# Mutations in a minibinder against bacterial serine acetyltransferase

The target was bacterial serine acetyltransferase: MKAIDLIRSDLYRYAGAADTGTLVRKFISSEGFNYSVWFRLASSRPRGILGVLLRIILRRKQRQFGIVIPAGTIVGPGLFIGHFGNIVVNETAVIGANCNLSQCVTIGSNHGQAATIGDNVYIGPHVCIVEDVVIGDSVTIGAGSVVTTNVPANVTVAGVPARVLSDDLARNRAGRYVLRRWIA

The starting design was a 70-residue minibinder: SEEELRRNRAEYVRLRKQKVARTPDLLFPTADLQEHPGGPDAPRDRRDAVAYRAAIARLDVQIAAAFQKL

In silico complex, binder last:
Amino acid sequence: MKAIDLIRSDLYRYAGAADTGTLVRKFISSEGFNYSVWFRLASSRPRGILGVLLRIILRRKQRQFGIVIPAGTIVGPGLFIGHFGNIVVNETAVIGANCNLSQCVTIGSNHGQAATIGDNVYIGPHVCIVEDVVIGDSVTIGAGSVVTTNVPANVTVAGVPARVLSDDLARNRAGRYVLRRWIA
Amino acid sequence: SEEELRRNRAEYVRLRKQKVARTPDLLFPTADLQEHPGGPDAPRDRRDAVAYRAAIARLDVQIAAAFQKL
Repeated sequence: MKAIDLIRSDLYRYAGAADTGTLVRKFISSEGFNYSVWFRLASSRPRGILGVLLRIILRRKQRQFGIVIPAGTIVGPGLFIGHFGNIVVNETAVIGANCNLSQCVTIGSNHGQAATIGDNVYIGPHVCIVEDVVIGDSVTIGAGSVVTTNVPANVTVAGVPARVLSDDLARNRAGRYVLRRWIA
Repeated sequence: SEEELRRNRAEYVRLRKQKVARTPDLLFPTADLQEHPGGPDAPRDRRDAVAYRAAIARLDVQIAAAFQKL
């Protein structure tokens, strides 16, 4: 898949449109989208000096915004980063389409396999996801949660450690915060 | 066993990576397929989107089955 197609899929999550004019405006106005542009470009691994420059720019954006998603991390289309700051994703993570990635999220690993996350997942602010966890499609992870076990599709989890909120219909929001979905 | 669970998790991860890699050059909002289904008279890009969705549906069945082994 070409980097521009991924960039436009990400843009759609912010704006409901994917035209070039909207791209330029959101590139200037949104730190999350700005970061995703550089992430997609660097991840496309262009040859020669362009590849070196893109990796340098991405590293500067990582420090500027406090967003660390290493180039080449497997991230599906339609990434939405609503707020920047203290986002850390291990390079072994797998993230599906239409992820909402909030501020202060850690998807970590200690020399293992970081979490494998499905499509249409909302990851609330201050969430930590430990290694060797799999998360199904259309999951909502409530703010401040620590996810230590696998999460089946179509549930809402919250808490430390995170538990399914299946007996609270008002809180069972299974992917409901994932708006303007691309492809899925 | 721990070894069996580790192998099963690796298979689940492999299927998820495969699904992300199959994400198409067809970049439609899902609603567009509801208005323009991929029948024989549909534009080629609509037919390609329908074929993609069918392939993804098959992969999703495999992913669901793999999850049950975890």

All structures and outcomes here were computed rather than measured, and real binding may differ.

Design 1. R16N was predicted to weaken binding greatly. In the binder's first helix, R16 had lain against target T116 and formed a salt bridge with D137. Asparagine is shorter and uncharged, so it probably could not replace that pairing, and the model found no reliable placement for the binder. The starting sequence remained the working design.

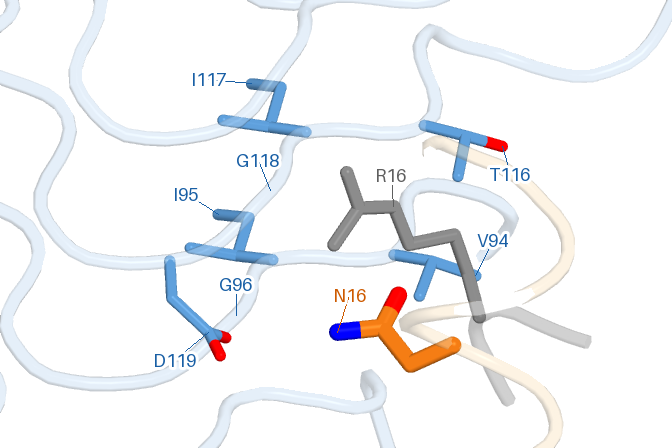
R16N near target T116, G118 and D119, with the old side chain in gray, the new one in orange and target residues in blue. These views use one predicted model apiece and draw its polar contacts as dashes; the text counts only contacts that most of the models share.

Design 2. D45N, in the second helix, was predicted to be beneficial and entered the working design. Neither side chain touched the target consistently, so local contacts did not explain the gain. Elsewhere, binder L27 reached target L6 and binder A31 reached target W182, while binder F67 lost target V151.

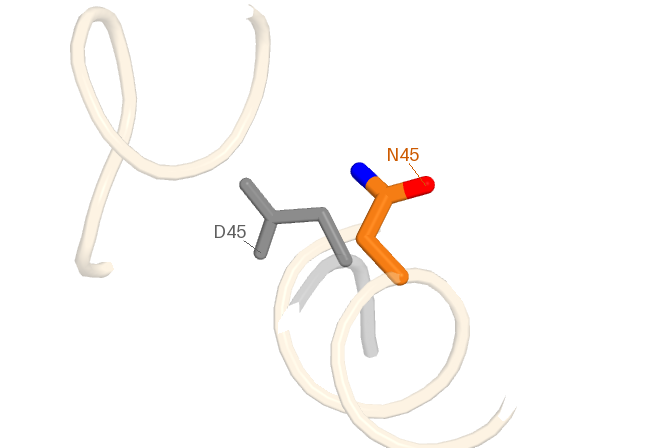
D45N, with no target residue close enough to be drawn.

Design 3. With T23V, predicted affinity was much lower, and the mutation was dropped. The first-helix threonine had rested on target P77 and I183, whereas valine, similar in size but lacking the hydroxyl, made no lasting contact. The binder shifted, and its L27 left target L6, P77 and I183. The loss may have reflected that shift more than any need for a hydroxyl.

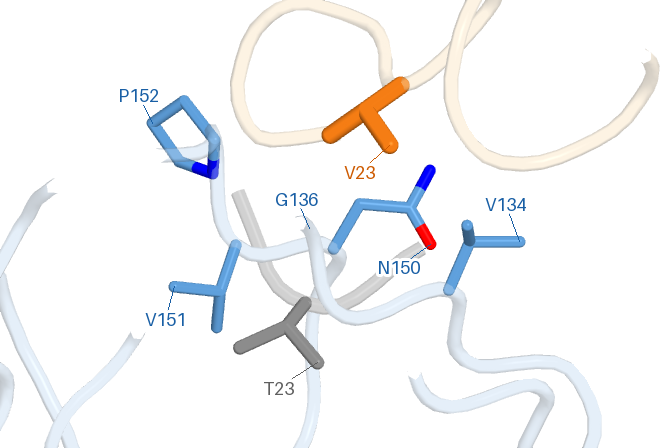
T23V near target V134, V151 and P152, with the old binder overlaid on the new pose.

Design 4. V20S ranked far worse and was discarded. Binder V20, in the first helix, had sat against target I74, and with serine no dependable pose emerged. A small polar side chain was probably a poor partner for this hydrophobic spot.

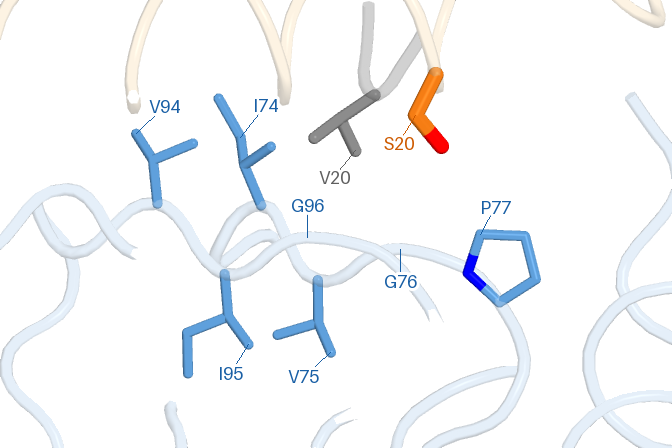
V20S near target I74, G76 and V94, overlaid on the earlier pose.

Design 5. L27F with Q34A was predicted to be deleterious, and neither was kept. Binder L27 had nestled among target D5, L6, S9, P77, W182 and I183, but phenylalanine retained only W182 and I183. Alanine gave up Q34's faint contact with target W182. As the binder moved, its F28 met target R8 and S9, and its A31 left W182. The rigid ring may have fitted less well than leucine, although the mutations were not separated.

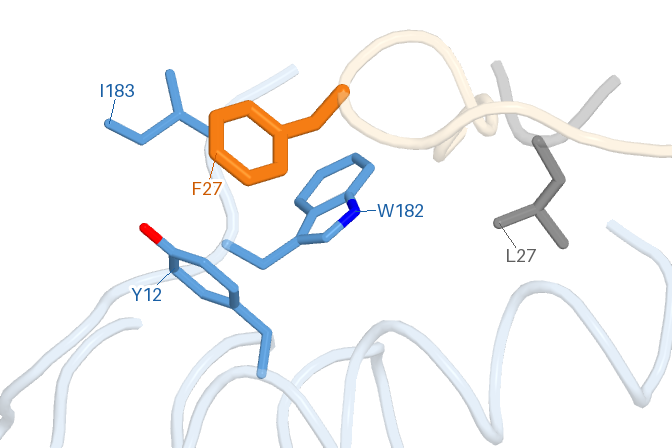
L27F near target Y12, W182 and I183, with the old binder overlaid on the new pose.

Design 6. V13L with K17R ranked much worse and was set aside. In the first helix, V13 had touched target Q113 and T116, while K17 had lain against target I74 and V94. Both replacements were bulkier, so crowding was possible, but the model gave no trustworthy pose in which to check.

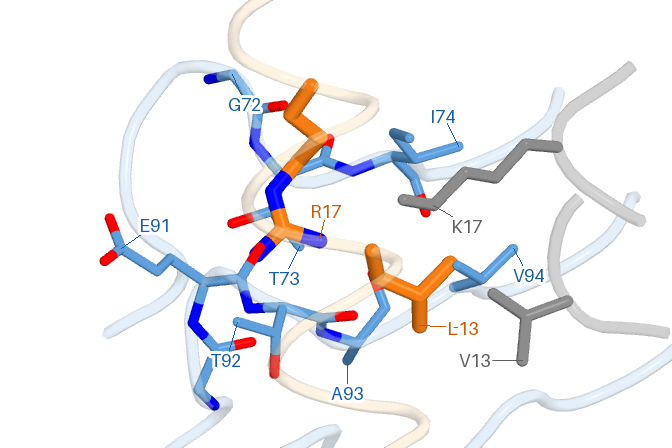
V13L and K17R near target I74, E91 and V94, overlaid on the earlier pose.

Design 7. P24Q with F67W was predicted to strengthen binding, and both joined D45N in the working design. Binder P24 had touched target M1 and P77. Glutamine kept P77, exchanged M1 for L6 and hydrogen-bonded to the V75 backbone, which proline's side chain cannot do. In the second helix, the larger tryptophan kept F67's contacts with target V134 and P152 and added N150 and V151. Binder D25 also formed a salt bridge with target K2, and binder D60 no longer sat near the like-charged target D137, though binder A31 lost W182. Either mutation, or both, could have supplied the gain.

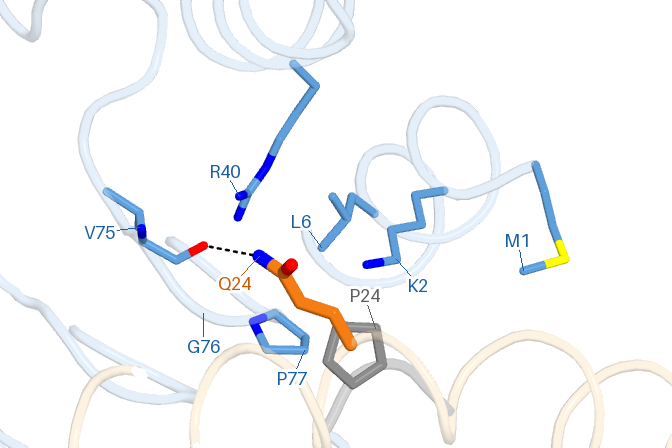
P24Q near target M1, L6, V75 and P77.

Design 8. R53Y was predicted to be strongly deleterious and was rejected. Neither arginine nor tyrosine at this second-helix position had a persistent target partner, yet the pose moved and binder Q24 lost target P77. The contacts left the cause unclear.

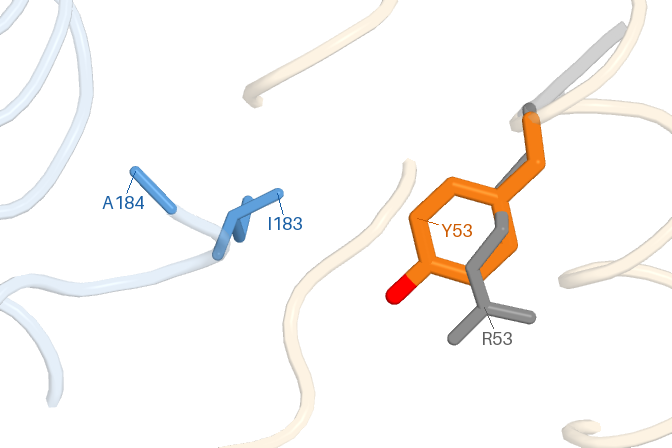
R53Y near target I183 and A184.

Design 9. Predicted affinity was far lower with R16L and L70A, so the working design stood. Leucine at binder position 16 touched target V94 and T116 but could not form the D137 salt bridge. At the binder's C-terminus, alanine lost L70's contact with target V134 and only grazed N150. The result fitted a need for R16's charge, as in design 1, though L70A may have contributed.

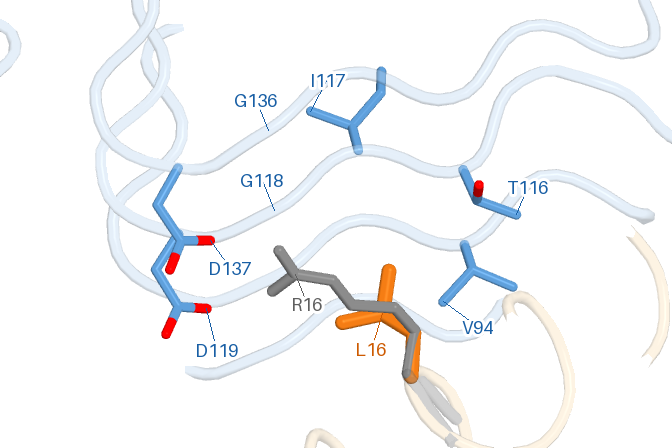
R16L near target V94, T116 and D137.

Design 10. T23E with L70M ranked far worse and was not retained. The binder docked differently: E23 left the threonine's site on target P77 and W182 to touch A153 and hydrogen-bond to its backbone, while M70 met target I74 instead of V134. A charge may have suited the nonpolar site at position 23 poorly, but neither mutation was tested alone.

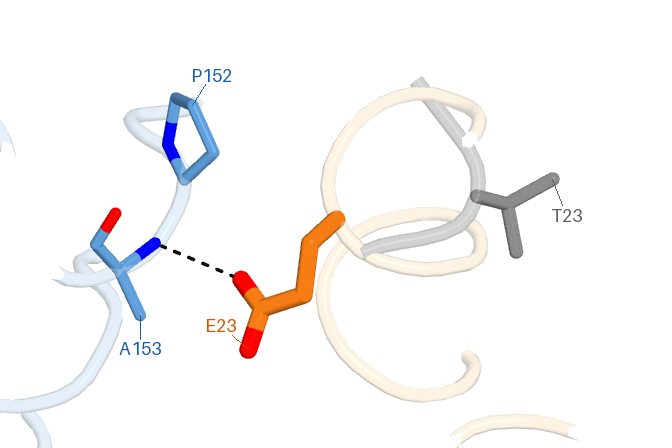
T23E near target P152 and A153, with the old binder overlaid on the new pose.

Design 11. K17V with T23V was predicted to be neutral and was not adopted. Binder V17 touched target I74 and V94 as lysine had, suggesting that nonpolar carbon mattered there more than charge. Binder V23 held target P77 but lost W182. The penalty seen in design 3 did not recur, so it apparently depended on the surrounding sequence.

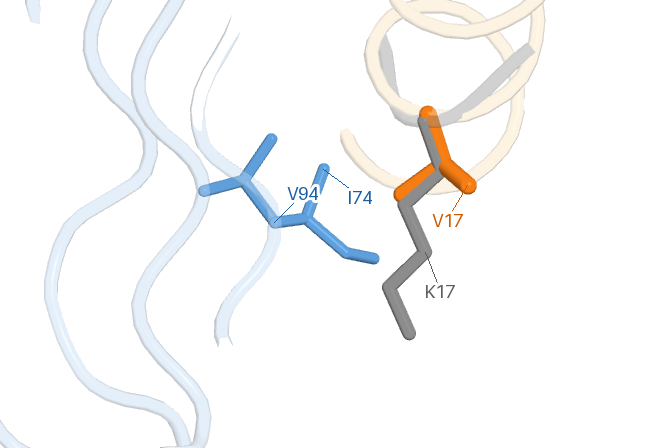
K17V near target I74 and V94.

Design 12. V13A left predicted affinity about the same, and valine stayed. The smaller alanine lost target Q113 and only brushed T116, suggesting that binder V13's packing contributed little.

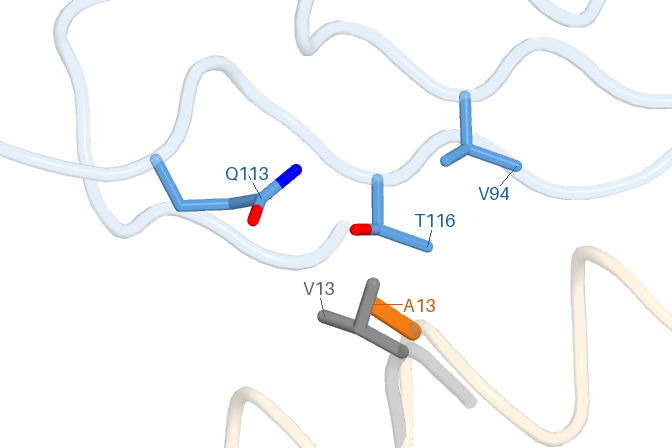
V13A near target V94, Q113 and T116.

Design 13. Q24M with F28V ranked about level with the working design and did not replace it. Binder M24 kept target L6 but lost P77 and the hydrogen bond to V75, while V28, like F28, only skimmed target D5. Binder E35 gained a salt bridge with target R8, and binder L70 lost V134. The hydrogen bond was either dispensable or offset by other changes.

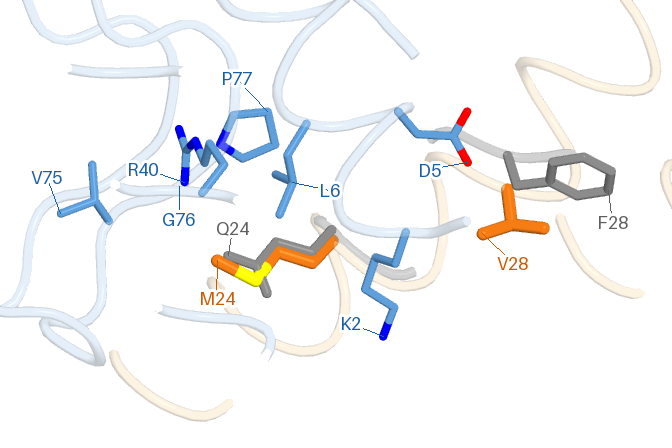
Q24M and F28V near target D5, L6, V75 and P77.

Design 14. K19Y was predicted to weaken binding sharply and was abandoned. In the first helix, K19 had formed a salt bridge with target D119. The uncharged tyrosine instead leaned on and hydrogen-bonded to target D137, with the binder in a different pose. The charge pair had probably helped hold the helix in position.

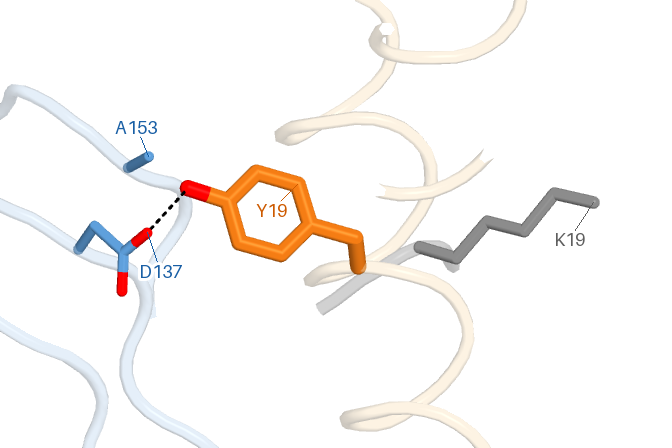
K19Y near target D137 and A153, with the old binder overlaid on the new pose.

Design 15. V13A with Q24S was predicted to be neutral, leaving the working design unchanged. Binder A13 made only faint contact with target Q113 and T116. The short S24 touched target M1 in place of L6 and P77 and lacked the bond to V75, while binder V20 gained target G76. Glutamine again seemed replaceable, which pointed tentatively to F67W as the source of the gain in design 7.

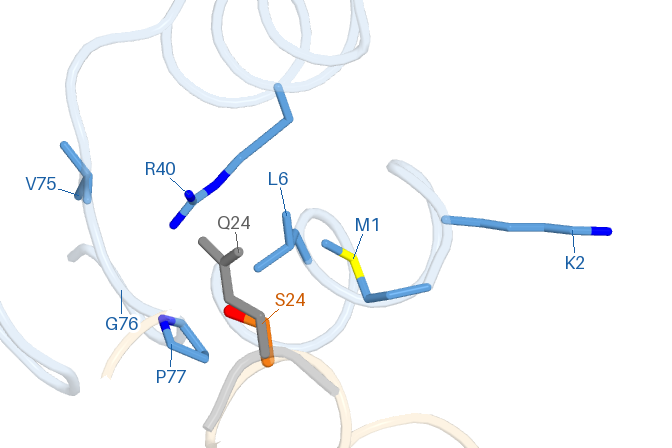
Q24S near target M1, L6, V75 and P77.

Design 16. R9E with V20A ranked worse and was not carried forward. In the first helix, R9's salt bridge with target D132 gave way to neighboring negative charges, and A20 scarcely reached target I74. Binder Q24 also lost target P77 and its bond to V75. Both repulsion and reduced hydrophobic packing were plausible causes.

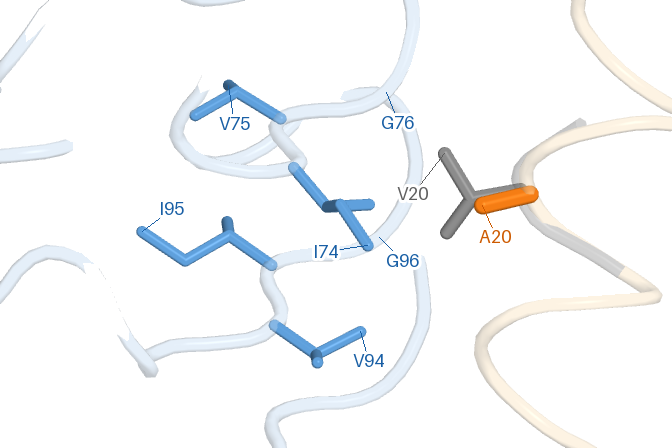
V20A near target I74, G76 and V94.

Design 17. V13L made little difference to predicted affinity and was not kept. Leucine retained target Q113 and T116 and added V94, while binder D60 again approached the like-charged target D137. This tolerance suggested that K17R, or the pairing, had caused the loss in design 6, although the working design had changed since then.

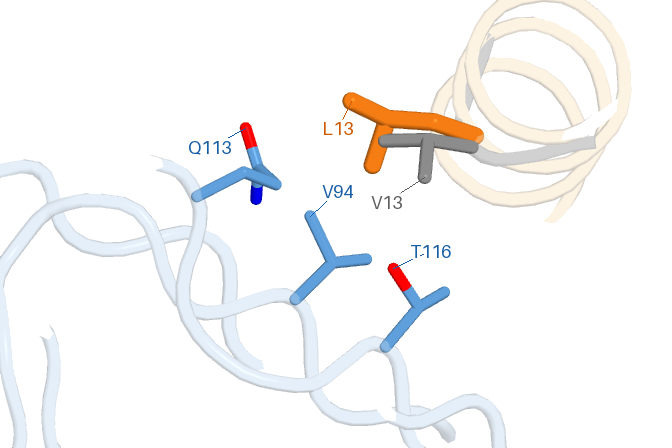
V13L near target V94, Q113 and T116.

The best overall was design 7, which carried P24Q, D45N and F67W and ranked far better than the start, with a confidently predicted interface: SEEELRRNRAEYVRLRKQKVARTQDLLFPTADLQEHPGGPDAPRNRRDAVAYRAAIARLDVQIAAAWQKL

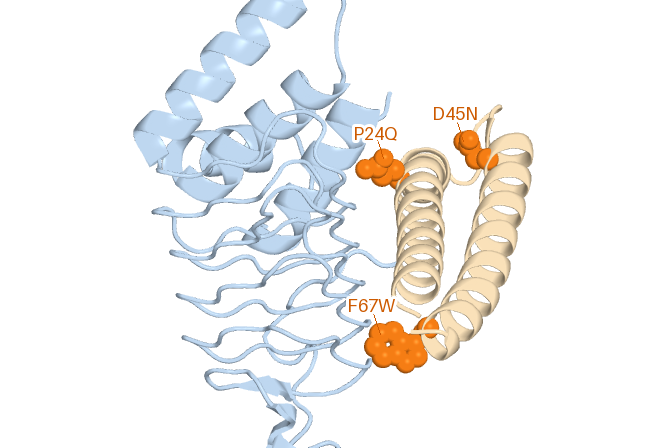
The final complex, with the target in pale blue, the binder in pale orange and the side chains at positions 24, 45 and 67 as orange spheres.

The predictions favored a first helix that met the target's acidic loop residues with positive charges: binder R16 with D137, K19 with D119 and, less certainly, R9 with D132. Between and beyond these, they favored nonpolar packing, with binder V20 on target I74, a lysine or valine at position 17 across I74 and V94, and L27 against L6, P77 and W182. The best design also covered target V134 with binder Y12, L70 and the large ring of W67, which extended over N150 to P152.

Binder position 13 accepted alanine, valine or leucine, and position 24 accepted glutamine, methionine or serine, whereas valine at 23 depended on context. The predictions argued against removing the charge at 16 or 19 and against a small polar residue at 20. Designs with R9E, K17R, T23E, L27F or a replacement for L70 also fared worse, though each carried a second mutation. Away from the contacts, the predictions favored asparagine over aspartate at binder position 45 and arginine over tyrosine at 53, for reasons the interface did not reveal.